Engineer: What is the target?

Analyst: A PqqD family protein from unclassified Theionarchaea, possibly just one domain of it. The site is mostly helical, with neighbouring strand and loop residues, and mixes charged and hydrophobic side chains.

Engineer: Here is the target sequence: MEHDYKPKKTDRLISREEDENLLIFDPDTGSIKVLNETAALIWNSIDEKNSVKDIVDIICRENPDEDRKTIEEDVLRFLRDLQEHSYIEE

And here is the starting nanobody: QVQLVESGGGSVQPGESLRLSCQASGRTFSEKSMAWYRQAPGKQRELVARITSGGSTNYGDSAWGRFTISRDNTRNTVYLQMTSLNVEDTAVYYCNGGYEYKTYKLSGFEYWGRGTQVTVSS

This is the structural model for those sequences.
């Protein structure tokens, strides 16, 4: 996944914020996924305008004590995790 | 999509051995941490064994010394070799997996199999 790529959420998904968590409902399968605070921030940053690099920048700002390379690797891995669940388009 | 399918369960007598297998679909098995959990009737699900993408292992108290977790990344398979089985090992055994994240602030998706029944009875 390239750093200038702009991910797009799969249109059918329905999300709802619950305090620091985010619930994602897939009406096709009936499944519900709960995202924690950091995962929810990544998800909410997927808006077809932010690139992967922009998303990494956002997460780095919220986690100043963490190494940028570590955050980048984790964000890329999480985005791939989303793709494997068809939560974002390939 | 990632799917986990367990096999190898069955009925055995105390003292016997079984080998469970979990076949994973998808391209990224070698990047994932894999685990076996079990749930006996009326009990909560408990960790049996975990193996990281790099092969490091961790065992729950009930499994230590009797069970061995291993993986074959070329076959996208994780194994649980169970020896010296006793009636308290009767449970549904579940395969579990997910990406390894280096920060503690991010957790991803967990993948669960449907489970395979192991019954130990005299």
């Amino acid at each position: 996944m390239e750093h200038d790529y702009k991910p797009k959420k799969t249109d059918r998904l329905i999300s709802r914020e619950e305090d620091e968590n985010l619930l994602i409902f897939d009406p096709d399968t009936g499944s519900i996924k709960v995202l924690n605070e950091t995962a929810a921030l990544i998800w909410n940053s997927i808006d077809e305008k932010n690139s992967v690099k922009d998303i990494v920048d956002i997460i780095c700002r919220e986690n100043p004590d963490e190494d940028r390379k570590t955050i980048e690797e984790d964000v890329l891995r999480f985005l791939r995790d989303l793709q494997e669940h068809s939560y974002i388009e390939e | 999509q990632v799917q986990l399918v367990e096999s190898g369960g069955g009925s055995v007598q105390p003292g016997e051995s079984l080998r469970l297998s979990c076949q994973a679909s998808g391209r990224t098995f070698s990047e994932k941490s894999m685990a076996w959990y079990r749930q006996a009737p009326g009990k909560q699900r408990e960790l049996v064994a975990r193996i990281t993408s790099g092969g490091s292992t961790n065992y729950g108290d009930s499994a230590w010394g009797r069970f061995t977790i291993s993986r074959d990344n070329t076959r996208n398979t994780v194994y649980l070799q169970m020896t010296s089985l006793n009636v308290e090992d009767t449970a549904v055994y579940y395969c579990n997996g997910g990406y390894e994240y280096k920060t503690y602030k991010l957790s991803g998706f967990e993948y669960w199999g449907r489970g395979t029944q192991v019954t130990v009875s005299s």

How do they meet?

Analyst: Mainly through the binder's CDR3, with some CDR1 contacts. Numbering is sequential along each chain; the residues we discuss from K33 to Y87 are the target's, and the rest are the binder's. All structures and outcomes are computer predictions, with nothing measured in a lab. Each design is compared with the best design so far, and only improvements carry forward.

Engineer: What does Y101->G do?

Analyst: It is predicted to diminish binding sharply. This CDR3 tyrosine lies against the target's D74, R77 and F78, hydrogen bonding to D81 and the F78 backbone. Glycine offers no side chain for any of that, and the complex has no reliable placement.

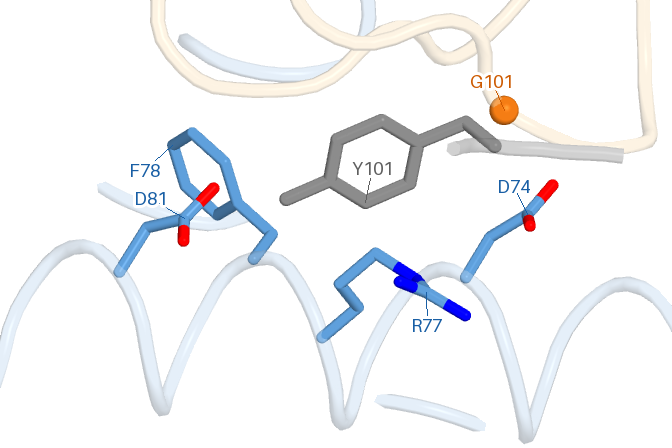
Y101->G near target D74, R77, F78 and D81, with the old side chain gray, the new orange and target residues blue. Here and below, any dashes link polar atoms that lie close in one sampled model; the text counts only contacts that most of the models share.

Engineer: And T28->R, in CDR1?

Analyst: Predicted binding is essentially unchanged. Threonine hydrogen bonds to the target's E84. Arginine instead rests against R80, where like charges may offset the added contact, and the binder's Y111 also loses its bond to E84. The starting design stays.

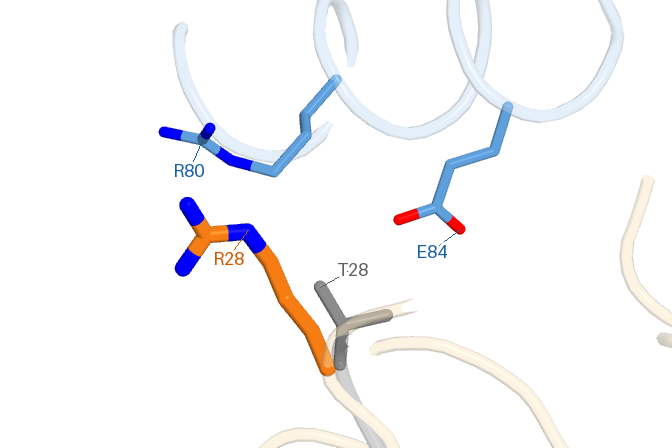
T28->R near target R80 and E84.

Engineer: What about Y99->W/E110->D?

Analyst: That pair is predicted to boost binding, making it the best design so far. Tryptophan keeps tyrosine's contacts with the target's R77, R80, D81 and E84, while either acid at 110 only grazes K33. Elsewhere, Y101 loses its hydrogen bond to the F78 backbone, and Y111 its bond to D81. The contacts don't explain the gain.

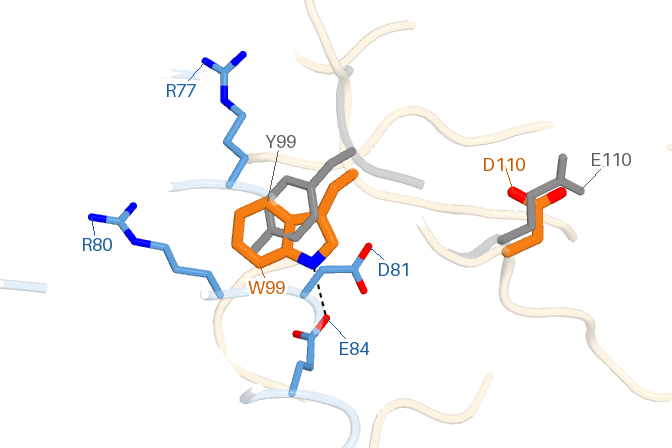
Y99->W/E110->D with target R77, R80, D81 and E84.

Engineer: How does F109->L fare?

Analyst: It is predicted to boost binding and carries forward. Leucine gives up phenylalanine's contacts with the target's L35 and F78 but stays against K33, D81, L82, H85 and Y87. Neighbouring D110 gains a backbone hydrogen bond to K33, so the smaller hydrophobic side chain may let the loop settle better.

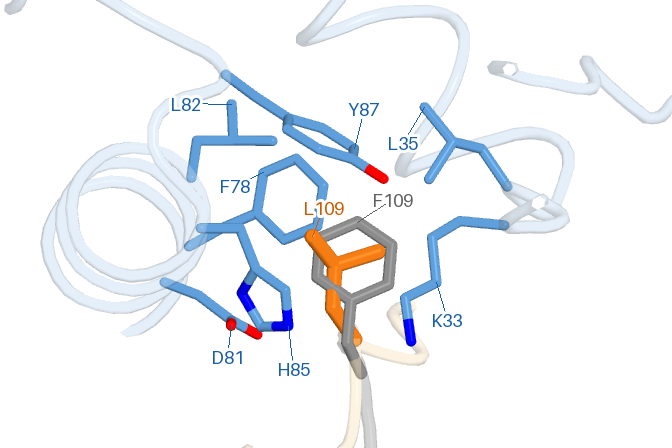
F109->L among target K33, L35, F78, D81, L82, H85 and Y87.

Engineer: Suppose we make Y101->E.

Analyst: Expect it to diminish binding severely, with no dependable model of the complex. Glutamate removes the ring and would put negative charge near the target's D74 and D81, a likely source of repulsion.

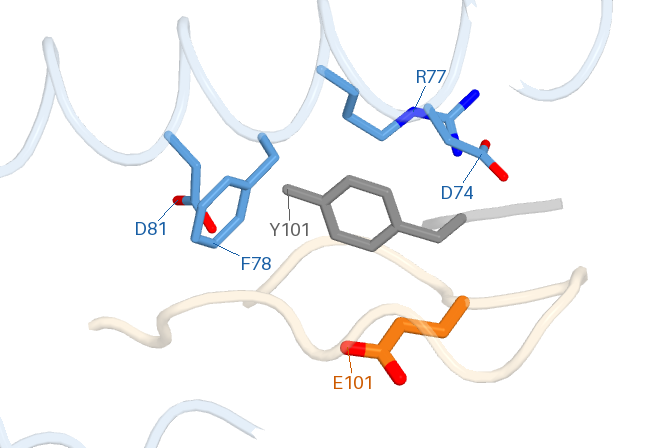
Y101->E near target D74, R77, F78 and D81.

Engineer: And Y101->L?

Analyst: This too is predicted to diminish binding greatly. Leucine still meets the target's D74 and R77, but loses the F78 contact and the hydrogen bond to D81. Hydrophobicity alone seems insufficient without tyrosine's reach and hydroxyl.

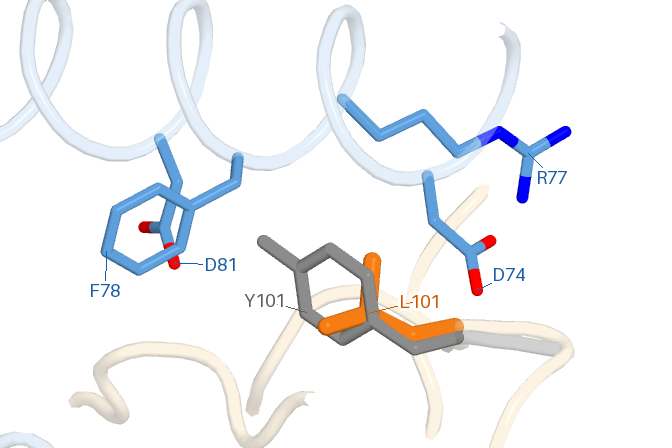
Y101->L near target D74, R77, F78 and D81.

Engineer: What happens with K32->Y/W99->Y?

Analyst: Predicted binding holds about level, so neither is kept. Position 32 in CDR1 trades a salt bridge with the target's E84 for a glancing contact, while tyrosine at 99 preserves tryptophan's contacts. The binder's T28 and L109 lose interactions, but new ones from K105 to E66 and S107 to N36 may compensate.

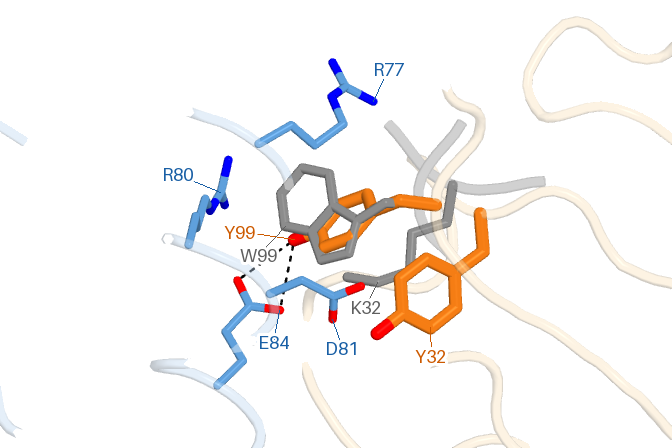
K32->Y/W99->Y with target R77, R80, D81 and E84.

Engineer: Take G108->R/D110->T.

Analyst: Together they are predicted to diminish binding. Glycine lightly brushes the target's F78 and D81, and arginine finds no stable partner. Threonine keeps the backbone bond to K33 but loses aspartate's salt bridge there and its backbone bond to H85. L109 also leaves H85. Either substitution could be responsible.

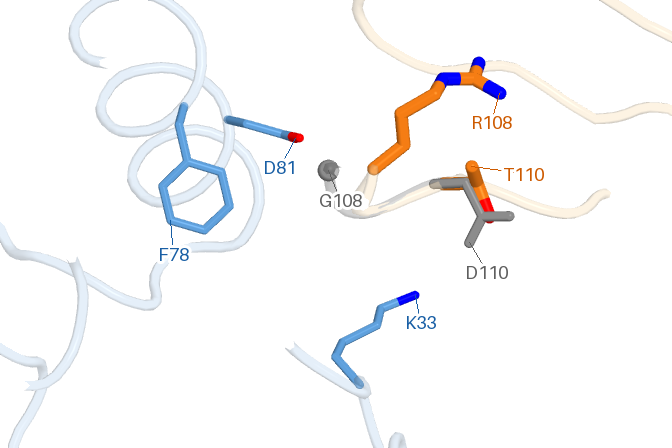
G108->R/D110->T with target K33, F78 and D81.

Engineer: What does L109->N give?

Analyst: It is predicted to diminish binding heavily. Asparagine is about leucine's size but polar, and retains just a faint contact with the target's K33. The binder's Y101 also loses D81, and L106 loses F78, suggesting that hydrophobic packing at 109 steadies much of CDR3.

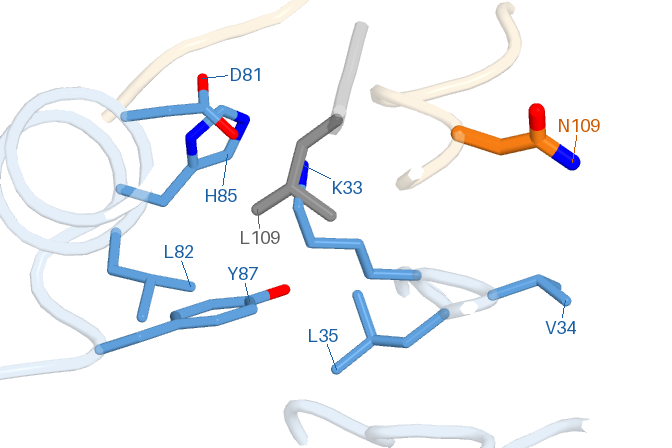
L109->N with target K33, V34, L35, D81, L82, H85 and Y87.

Engineer: How about L106->P/L109->I?

Analyst: The prediction is strongly diminished binding, without a trustworthy pose. L106 normally nestles among the target's T38, A39, I42, D74 and F78. Proline shortens that reach and constrains the backbone, while isoleucine branches closer to the backbone than leucine. Their effects can't be separated.

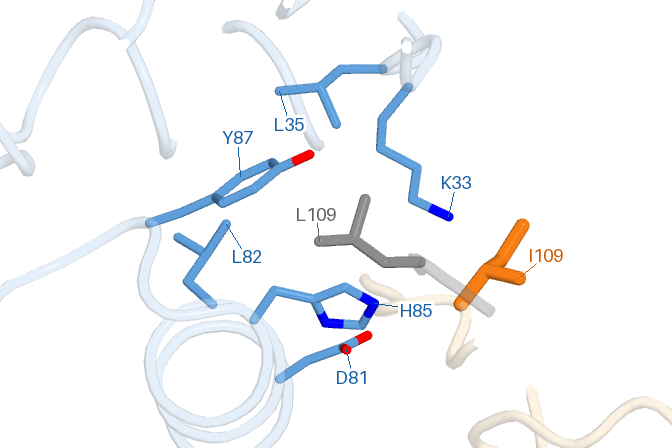
L109->I, laid onto the earlier design's pose, with target K33, L35, D81, L82, H85 and Y87.

Engineer: And Y101->Q/Y111->N?

Analyst: These are predicted to diminish binding markedly. Glutamine abandons tyrosine's partners and merely skims the target's N36. Asparagine at 111 hydrogen bonds to K33 and H85, but loses the bond to E84 and the ring's packing against H85. The binder's W99 shifts from E84 toward D74, suggesting a displaced loop.

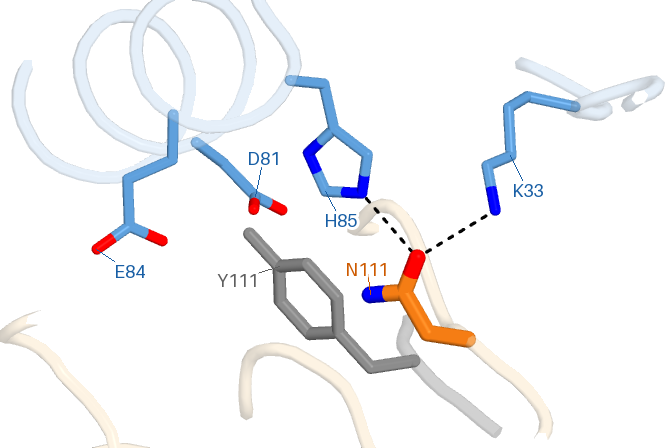
Y111->N near target K33, D81, E84 and H85.

Engineer: What comes of W99->Y/T103->F?

Analyst: This design is predicted to boost binding and becomes the best design so far. Contacts at 99 are unchanged. Phenylalanine at 103 gives up threonine's hydrogen bond to the target's E66, keeps the backbone bond to D74, and spreads across T38, N63, E66, I71 and D74. That broader packing is a plausible cause, though neither substitution appears alone.

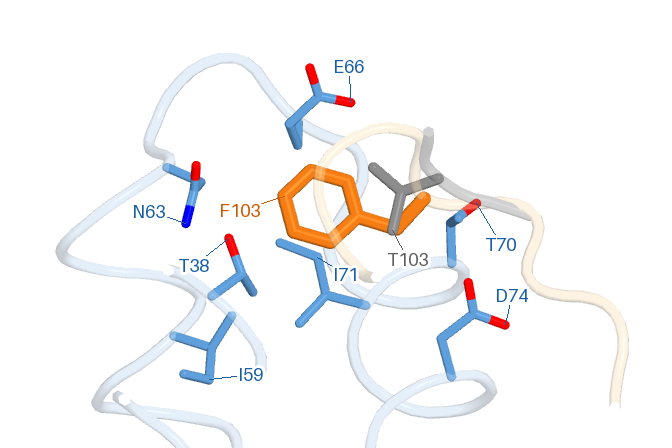
T103->F among target T38, I59, N63, E66, T70, I71 and D74.

Engineer: Consider L109->S/Y111->H.

Analyst: They are predicted to diminish binding drastically, leaving the pose uncertain. Small, polar serine probably can't replace leucine against the target's L82 and Y87, and histidine may not reproduce tyrosine's bonds to E84 and H85.

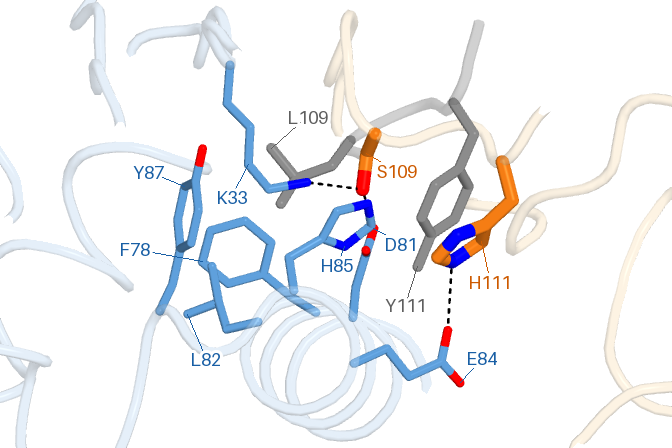
L109->S/Y111->H with target K33, F78, D81, L82, E84, H85 and Y87.

Engineer: What about L106->F/D110->G?

Analyst: Binding is predicted to diminish a great deal. Phenylalanine keeps most of leucine's neighbours but loses the target's T38. Glycine forfeits the K33 salt bridge and the backbone bond to H85, and the binder's K105 loses its bond to N63. An awkward ring, the missing charge or a looser backbone could each contribute.

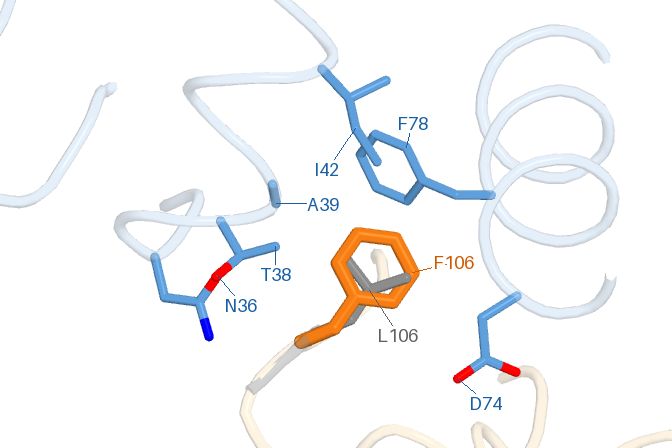
L106->F among target N36, T38, A39, I42, D74 and F78.

Engineer: How does Y101->F/L106->Q do?

Analyst: It is predicted to diminish binding steeply, and no convincing arrangement emerges. Phenylalanine lacks the hydroxyl that bonds to the target's D81, while glutamine brings a polar group to the hydrophobic patch of A39, I42 and F78. The pairing leaves the hydroxyl's own importance unsettled.

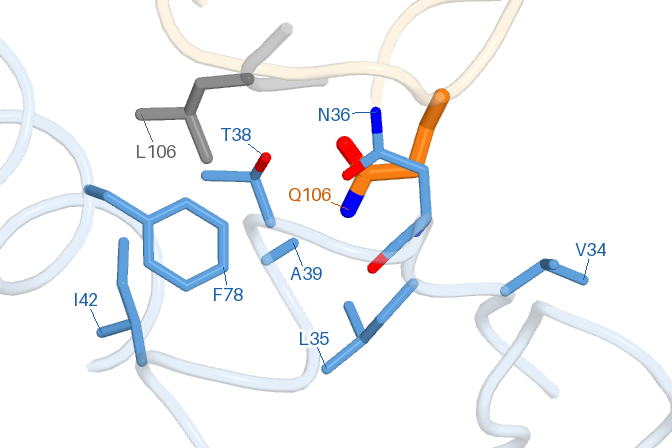
L106->Q, laid onto the earlier design's pose, with target V34, L35, N36, T38, A39, I42 and F78.

Engineer: And F103->P/Y104->K?

Analyst: Here predicted binding diminishes sharply. Proline retains only the target's E66, and has no amide hydrogen to donate to D74. Tyrosine at 104 hardly reaches E66, and lysine makes no lasting contact. The binder's K102 also loses its salt bridge to E73, so this stretch is probably distorted.

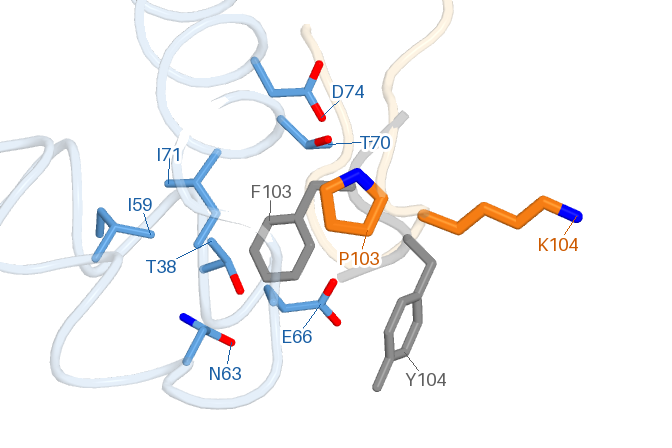
F103->P/Y104->K with target T38, I59, N63, E66, T70, I71 and D74.

Engineer: What does L109->Y do?

Analyst: It is predicted to diminish binding greatly. Tyrosine holds none of leucine's contacts, the binder's Y99 loses the target's E84, and K32 switches its salt bridge from E84 to D81. Since phenylalanine fits here, the added hydroxyl may be too bulky or polar.

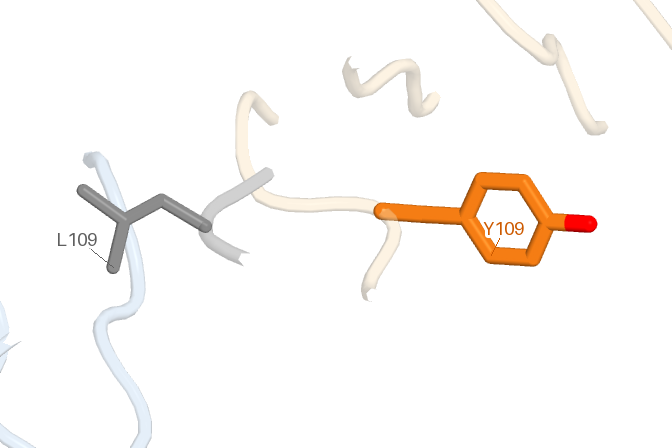
L109->Y, with the old binder laid onto the new pose and no target residue close enough to draw.

Engineer: Which design is best overall?

Analyst: The one carrying T103->F/F109->L/E110->D, with position 99 back to tyrosine. It is predicted to boost binding greatly over the start, with a confidently modelled interface.

Its sequence is: QVQLVESGGGSVQPGESLRLSCQASGRTFSEKSMAWYRQAPGKQRELVARITSGGSTNYGDSAWGRFTISRDNTRNTVYLQMTSLNVEDTAVYYCNGGYEYKFYKLSGLDYWGRGTQVTVSS

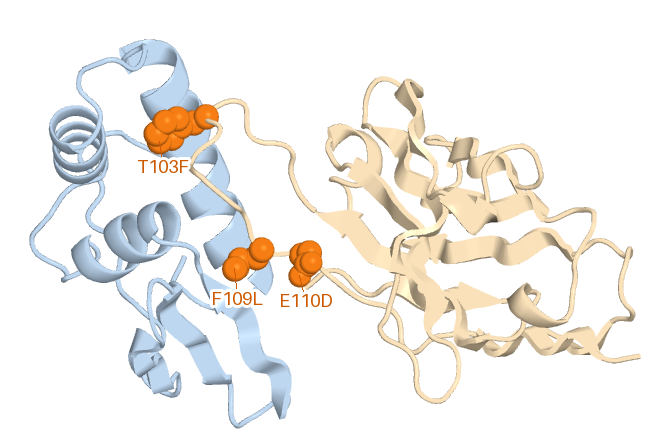
The final complex, with the target pale blue, the binder pale orange and side chains differing from the start as orange spheres.

Engineer: So what does this target want from a binder?

Analyst: The predictions favor a CDR3 that combines fitted hydrophobic side chains with hydrogen bonds to the target's acids. The clearest preferences are tyrosine at 101, spanning D74, R77 and F78 and bonding to D81, and leucine at 109, against L82, H85 and Y87.

With evidence only from paired substitutions, they also favor phenylalanine at 103 near I71, leucine at 106 against I42 and F78, aspartate at 110 for K33, and tyrosine at 111 for E84 and H85. Position 99 accepts tyrosine or tryptophan, and the CDR1 positions 28 and 32 appear more forgiving.

They argue against glycine, glutamate or leucine at 101, against asparagine or tyrosine at 109 and, more tentatively, against proline at 103 or 106.